# Tuning a nanobody against a cold shock protein

The target is a cold shock protein, a member of a family of small β-barrels that bind single-stranded nucleic acids. The site is a sheet face with exposed aromatic side chains, bordered by loops that carry lysines.

Target sequence: MNTGIVKWFNDEKGFGFITNDSDNKDVFVYFANININGYKTLEQGQKVTYELNKTIKGLEAFNVTITNK

Starting nanobody: DVQLVESGGGLVQPGGSLRLSCAASGFTFSTYTMGWFRQAPGKEREFIGAISGSEGTTYYAVSEKGRFTISRDNSKNTLYLQMNSLRPEDTAVYYCAASGEVFLSEYEDLYDYWGQGTLVTVSS

The predicted pose of the binder on its target:
């Protein structure tokens, strides 16, 4: 279980980055991996939990859930 | 001031080879993801490949497999593109680009800085 803060997210392109709370590394997030019914989007500064996976392209976030409610 | 300056473009015969360079300044080169793109006349700009900062991991567009090799020399702040077996269809303006994100991506929007390009013409 990883936690982080949304660095930025581009709604039109459907991707962005999360900064991991533990190591401050940026983790790529694709909209399809956002665990929200309806609007699959994020906003700068939102707190999230996610599963971290390392791919050939870099660090990716899966099952991204907003926790700051 | 961030600058990316491509060089090494020119006229080359079909089947030839060419090595492009991209000199970088104004940022910590070794921590940035670097990419190569090209734009042929009348076409959209297309991704060639990218290379990670200190590890040198490369990721190439599927269409460019086998003929092009991306490398970098962090001690010289220079990115390279080795192009072999060149064809007339490789005629394009070639751009280097830099991203502060540690992610190898074909998406132009991830790249914060761009060079002005160097023209490669493959023709007899």
């Amino acid at each position: 279980m990883n936690t982080g803060i949304v660095k930025w997210f581009n709604d039109e392109k459907g991707f962005g980055f999360i900064t991991n709370d533990s190591d401050n590394k940026d983790v790529f997030v694709y909209f399809a991996n956002i665990n929200i019914n309806g609007y699959k989007t994020l906003e700068q500064g939102q707190k999230v939990t996610y599963e971290l996976n390392k791919t050939i392209k870099g660090l990716e976030a899966f099952n991204v859930t907003i926790t700051n409610k | 001031d961030v600058q990316l300056v491509e060089s090494g473009g020119g006229l080359v015969q079909p089947g030839g080879s060419l090595r492009l360079s991209c000199a970088a300044s104004g940022f910590t080169f070794s921590t940035y993801t670097m990419g190569w793109f090209r734009q042929a006349p009348g076409k959209e700009r297309e991704f060639i490949g990218a290379i990670s900062g200190s590890e040198g991991t490369t990721y190439y567009a599927v269409s460019e497999k086998g003929r092009f090799t991306i490398s970098r020399d962090n001690s010289k702040n220079t990115l390279y593109l080795q192009m072999n077996s060149l064809r007339p269809e490789d005629t394009a303006v070639y751009y280097c680009a830099a991203s502060g994100e540690v992610f190898l991506s074909e998406y132009e929007d991830l790249y914060d800085y761009w060079g002005q390009g160097t023209l490669v013409t493959v023709s007899s």

Numbering is sequential along each chain, with no antibody scheme applied. The nanobody's CDR3 lies across target W8, F15, F17 and F28, while CDR2 sits beside target I56 and K57. Each round mutates the baseline, meaning the best design so far. All structures and outcomes here are computed, and none is measured.

## Round 1: E101Y

In CDR3, E101 forms a salt bridge with target K7 and rests against target F17 and D26, close to the latter's negative charge. What E101Y does, basically, is boost predicted binding.

The tyrosine loses the salt bridge, keeps the other contacts, and adds packing and a hydrogen bond with target W8. Reaching that ring and removing the charge repulsion probably outweigh the loss. E101Y enters the baseline.

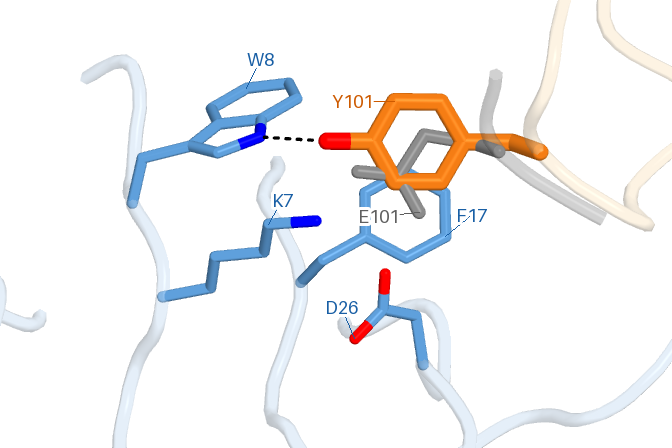
E101Y beside target K7, W8, F17 and D26, with the old side chain gray, the new one orange and target residues blue. Here and below, any dashes link polar atoms that lie close in one sampled model; the text counts only contacts that most of the models share.

## Round 2: Y59R and F103Q

Y59 in CDR2 leans on target K57, and F103 in CDR3 nestles among target F17, F28, K57, G58 and E60. Against the baseline, the prediction for this pair comes out far worse.

The variant cannot be placed reliably on the target. Losing the ring at 103 could be responsible, as could putting an arginine beside a target lysine. The baseline stands.

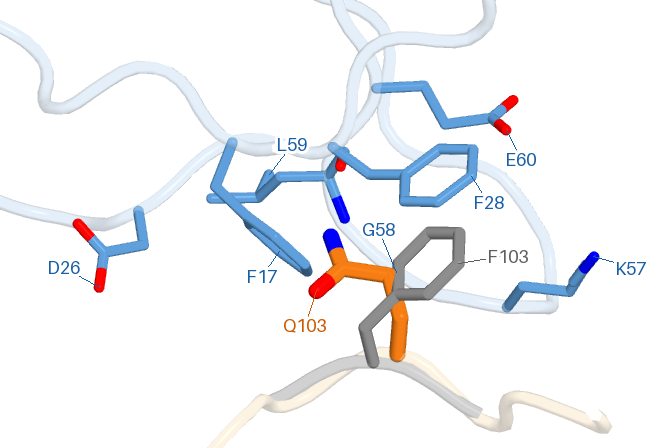
F103Q, overlaid on the earlier design's pose, near target F17, F28, K57 and E60.

## Round 3: T57V and Y107F

The nanobody's T57, in CDR2, only grazes target I56, while Y107 in CDR3 lies against target F15 and F28. One would expect this variant to bind about as tightly as the baseline.

Both replacements keep those contacts, although a salt bridge between nanobody E55 and target K54 disappears. Neither of the removed hydroxyls seems to contribute much. The mutations are not kept.

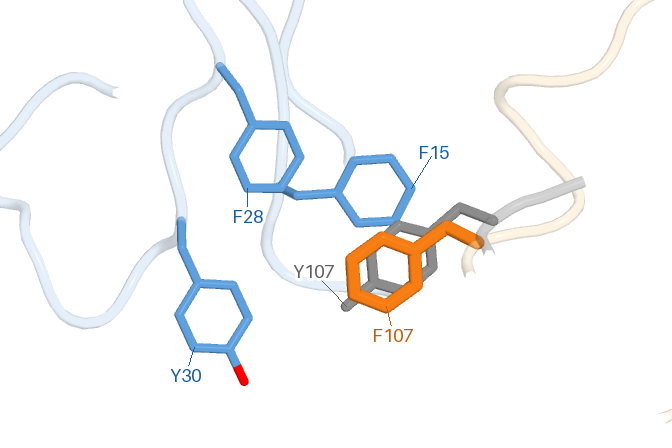
Y107F alongside target F15, F28 and Y30.

## Round 4: Y101V, F103W and L104W

Y101 hydrogen bonds to target W8, and F103 sits against target F17 and F28. Their CDR3 neighbor L104 touches target K57 and shares a backbone hydrogen bond with it. The combination is strongly unfavorable for predicted binding.

No dependable pose emerges. Shrinking one side chain while enlarging two others may spoil the loop's fit, but the effects cannot be separated. The baseline is unchanged.

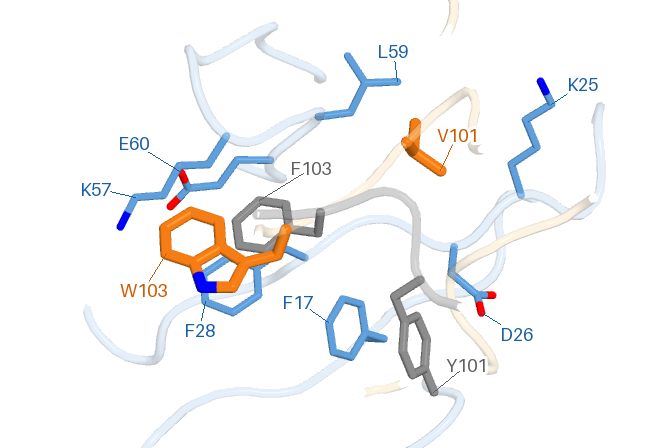
F103W and Y101V with target F17, D26, F28, K57 and E60.

## Round 5: V102N, F103Y and D109Y

Within CDR3, V102 brushes target K57 and G58, and F103 reaches from target F17 and F28 to E60. D109 has a salt bridge to target K13, a hydrogen bond to target N10 and contact with target F15. The net effect of these mutations is to strengthen modelled binding.

Y103 preserves the phenylalanine's packing and adds a hydrogen bond to target E60. Y109 trades the polar interactions for packing against target W8 and F15, N102 stays peripheral, and nanobody E55 loses its bridge to target K54. The new hydrogen bond and the added aromatic contact are both plausible contributors, though neither is tested alone. All three mutations carry forward.

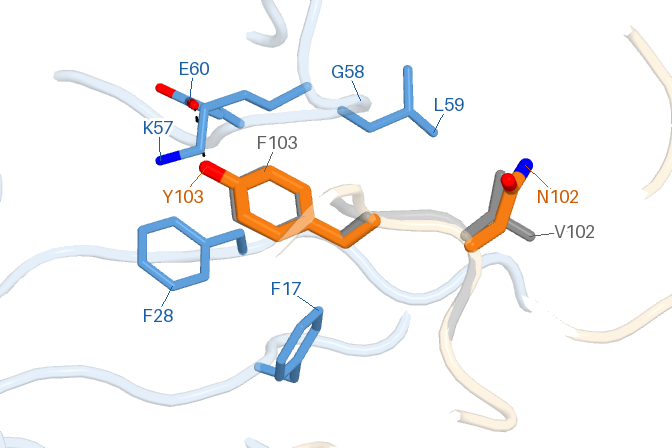
F103Y and V102N near target F17, F28, K57, G58 and E60.

## Round 6: T57L and Y103M

Nanobody T57 has only a glancing contact with target I56, whereas Y103 engages target F17, F28 and E60. Set against the baseline, the computed result is far worse.

The model finds no convincing way to seat this variant. Y103M is the likelier cause, since methionine offers neither a flat ring nor a hydroxyl, although T57L may contribute. Both are dropped.

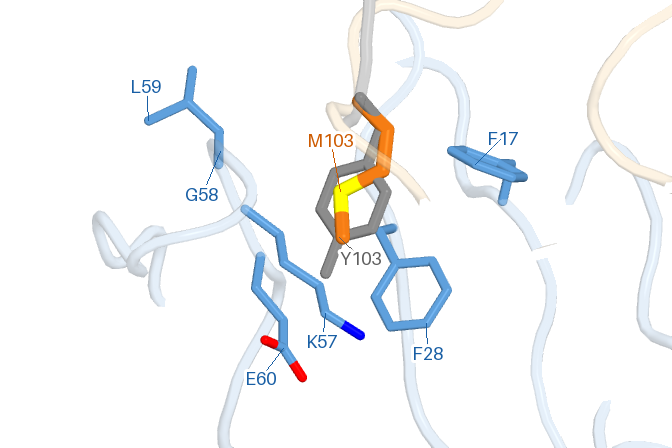
Y103M among target F17, F28, K57 and E60.

## Round 7: Y101V, Y109D and L110F

Y101, Y109 and L110 all touch target W8 from CDR3, and L110 also covers target F15 and F17. One would expect much weaker binding from this variant than from the baseline.

V101 retains target F17 and D26, D109 regains the salt bridge to target K13, and F110 touches only target F17. None of the three now reaches target W8, which is a reasonable explanation for their combined cost. The baseline stays.

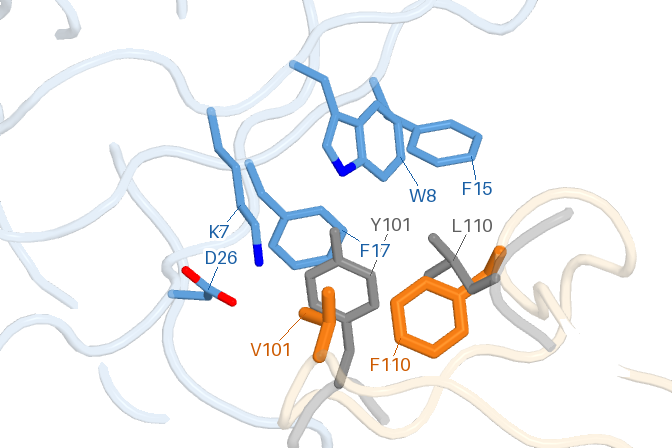
Y101V and L110F with target W8, F15, F17 and D26.

## Round 8: Y59S and L104V

Y59 and L104 both press against target K57, one from CDR2 and the other from CDR3. Shortening them together is predicted to be very unfavorable for binding.

S59 makes no lasting contact, while V104 keeps both the backbone hydrogen bond and packing with target K57. The missing tyrosine contact is the visible loss, but the contacts alone may not account for so large a drop. Neither mutation is retained.

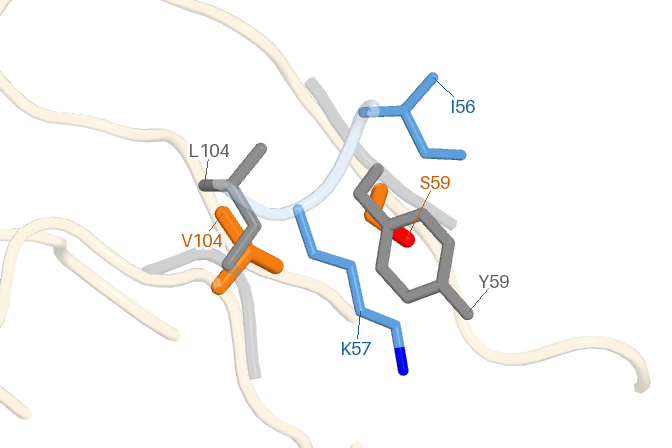
L104V and Y59S next to target I56 and K57.

## Round 9: L104R

L104, which holds target K57 through both backbone and side chain, now changes alone. Put simply, L104R sharply reduces predicted binding.

There is no trustworthy pose from which to read new contacts. Leucine can lie along the hydrocarbon stem of a lysine, whereas arginine brings extra length and a like charge, which probably fit poorly here. The baseline keeps L104.

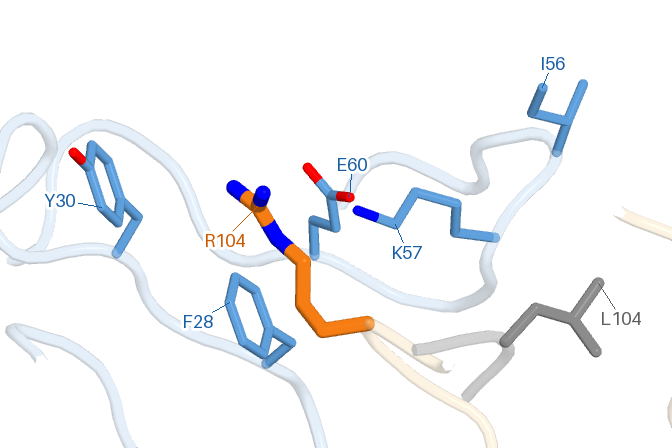
L104R, superimposed on the earlier design's pose, near target F28, Y30, I56, K57 and E60.

## Round 10: T57I

Nanobody T57 sits at the rim of the interface, just within reach of target I56. T57I versus the baseline comes out roughly equivalent in the prediction.

Isoleucine makes the same faint contact. As with valine in round 3, a more hydrophobic side chain apparently finds little surface to bury. The threonine stays.

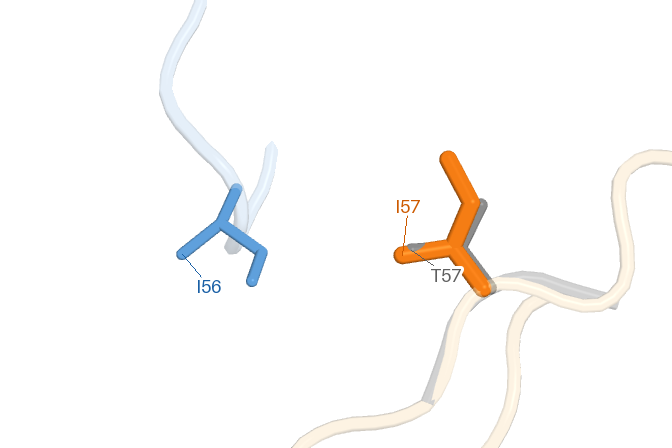
T57I beside target I56.

## Round 11: E55Y and Y59A

In CDR2 of the current baseline, E55 only skims target K54, and Y59 rests on target K57. The double mutant is expected to bind more weakly than the baseline.

Neither new residue keeps a consistent contact with the target. Together with round 8, this suggests that the ring at 59 usefully supports target K57, although that position never changes alone. Both mutations are discarded.

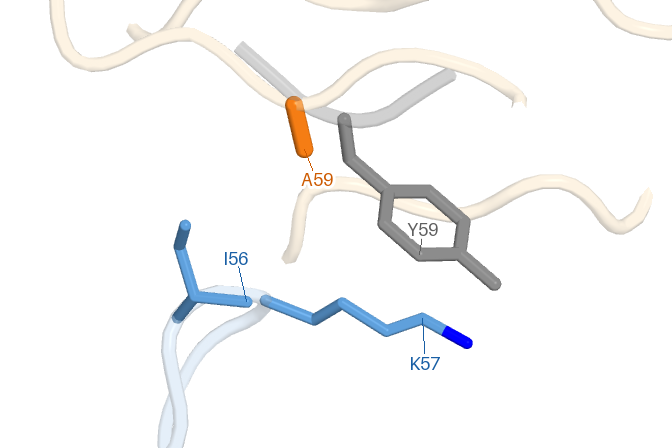
Y59A near target I56 and K57.

## Round 12: Y101L

Y101 lies against target W8, F17 and D26 and hydrogen bonds to the tryptophan. Y101L is unfavorable for modelled binding.

Leucine touches target K7, F17 and D26, and nanobody N102 picks up a backbone hydrogen bond to target D26. These apparently fail to replace the lost interactions with target W8, so hydrophobicity alone seems insufficient at 101. The tyrosine remains.

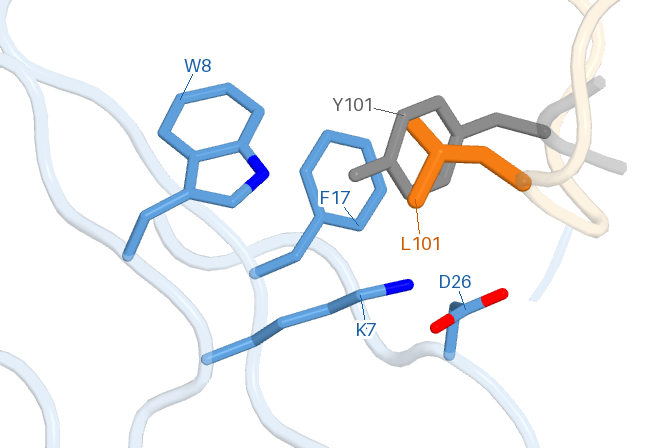
Y101L with target K7, W8, F17 and D26.

## Round 13: L104Q

L104 packs along target K57 and pairs with its backbone, and glutamine is a polar but uncharged substitute. What this swap does is lower the predicted affinity.

Q104 keeps both interactions and adds a hydrogen bond to the backbone of target I56, while nanobody E55 regains its bridge to target K54. The contacts therefore do not explain the decline. One possibility is that stripping water from the amide costs more than the new bond returns. The baseline holds.

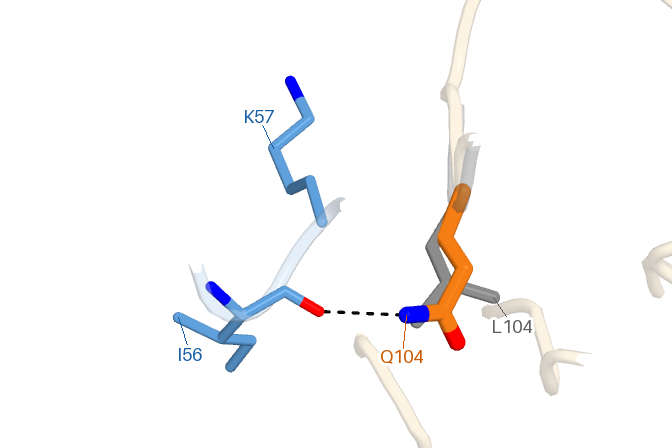
L104Q alongside target I56 and K57.

## Round 14: Y107D and Y109M

In CDR3, Y107 contacts target F15 and F28, and Y109 contacts target W8 and F15. Compared with the baseline, the computed outcome is better.

D107 gives up target F28, keeps F15 and forms a salt bridge with target K13. M109 still covers target W8 and F15 and extends to N10 and K13. The pair may work by dividing the labor, with 107 supplying the charge and a flexible 109 supplying the packing, but their separate contributions are unknown. Both join the baseline.

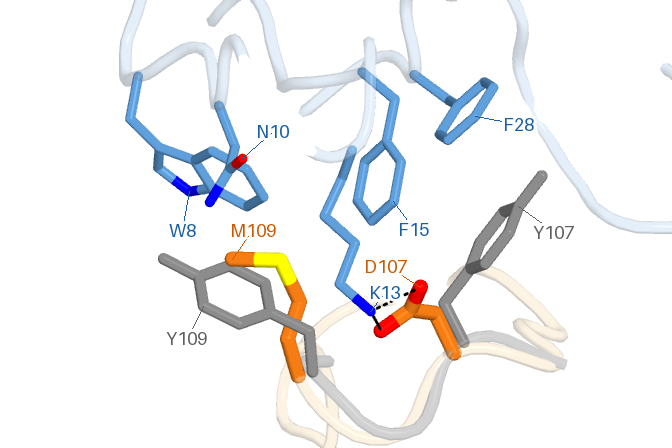
Y109M and Y107D among target W8, N10, K13, F15 and F28.

## Round 15: Y101R, Y103E and L104D

Y101, Y103 and L104 together span the site from target W8, across F17 and F28, to K57. Making all three charged is highly unfavorable for predicted binding.

The variant has no well-defined placement on the target. It probably loses nonpolar packing while paying to bury charges, and E103 would sit near the like-charged target E60. None of the mutations is kept.

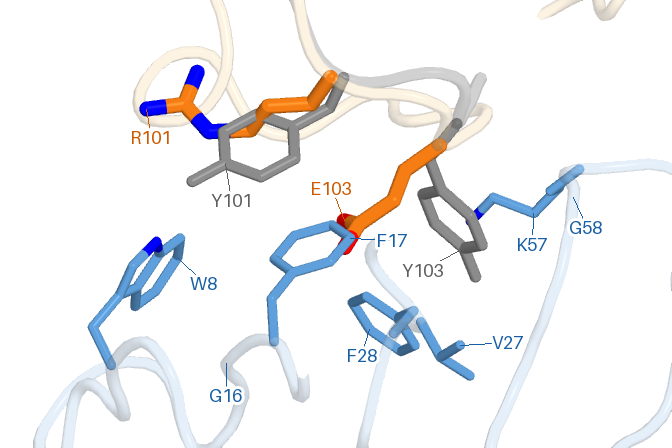
Y103E and Y101R, laid over the earlier design's pose, with target W8, F17, F28 and K57.

## Round 16: Y103V

Y103 fits among target F17, F28, K57 and G58 and hydrogen bonds to target E60. One would expect Y103V to bind far more weakly than the baseline.

This single mutation is enough to leave the pose unresolved. Valine is presumably too short to fill the ring's place, which agrees with the poor predictions for variants carrying glutamine, methionine or glutamate here. Y103 stays.

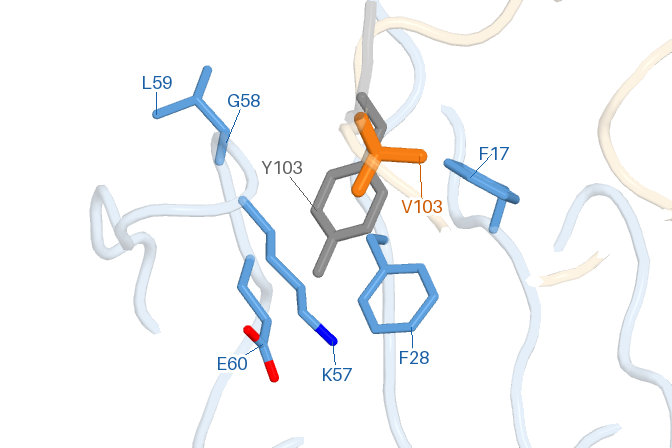
Y103V near target F17, F28, K57, G58 and E60.

## What this target wants from a binder

The best design overall comes from round 14. It differs from the start by E101Y, V102N, F103Y, Y107D and D109M, has a confidently modelled interface, and ranks far above the start in predicted binding.

Final nanobody: DVQLVESGGGLVQPGGSLRLSCAASGFTFSTYTMGWFRQAPGKEREFIGAISGSEGTTYYAVSEKGRFTISRDNSKNTLYLQMNSLRPEDTAVYYCAASGYNYLSEDEMLYDYWGQGTLVTVSS

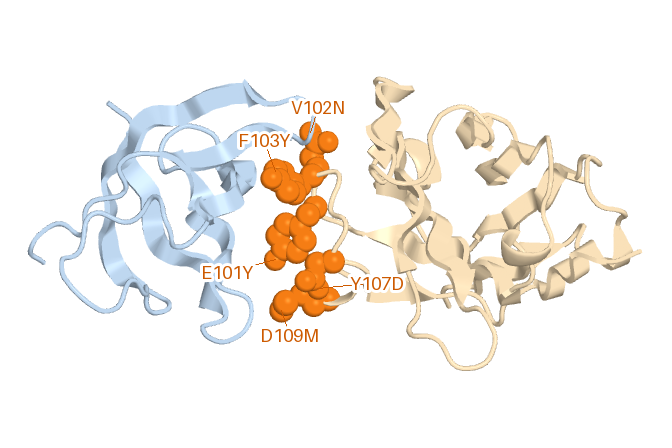
The whole final complex, with the target pale blue, the nanobody pale orange and side chains that differ from the start shown as orange spheres.

The predictions favor a CDR3 that covers the target's aromatic face and makes polar contacts around its edge. At nanobody position 101, that means a tyrosine that packs against and hydrogen bonds to target W8. Position 103 suits a phenylalanine-sized ring against target F17 and F28, with tyrosine also able to hydrogen bond to target E60. Nanobody M109 and L110 cover target W8 and F15, while D107 offers an acid to target K13. At target K57, the preferred arrangement is nanobody L104, with its backbone hydrogen bond, supported by Y59.

The predictions argue against non-aromatic residues at 101 or 103, and against polar or charged ones at 104. Small residues at 59, phenylalanine at 110 and tryptophans at 103 and 104 also look risky, though they appear only alongside other mutations. Nanobody position 57 seems to offer little to gain, and the salt bridge from E55 does not track the outcome. Extra polar contacts appear most useful when the nonpolar cover over the site is preserved.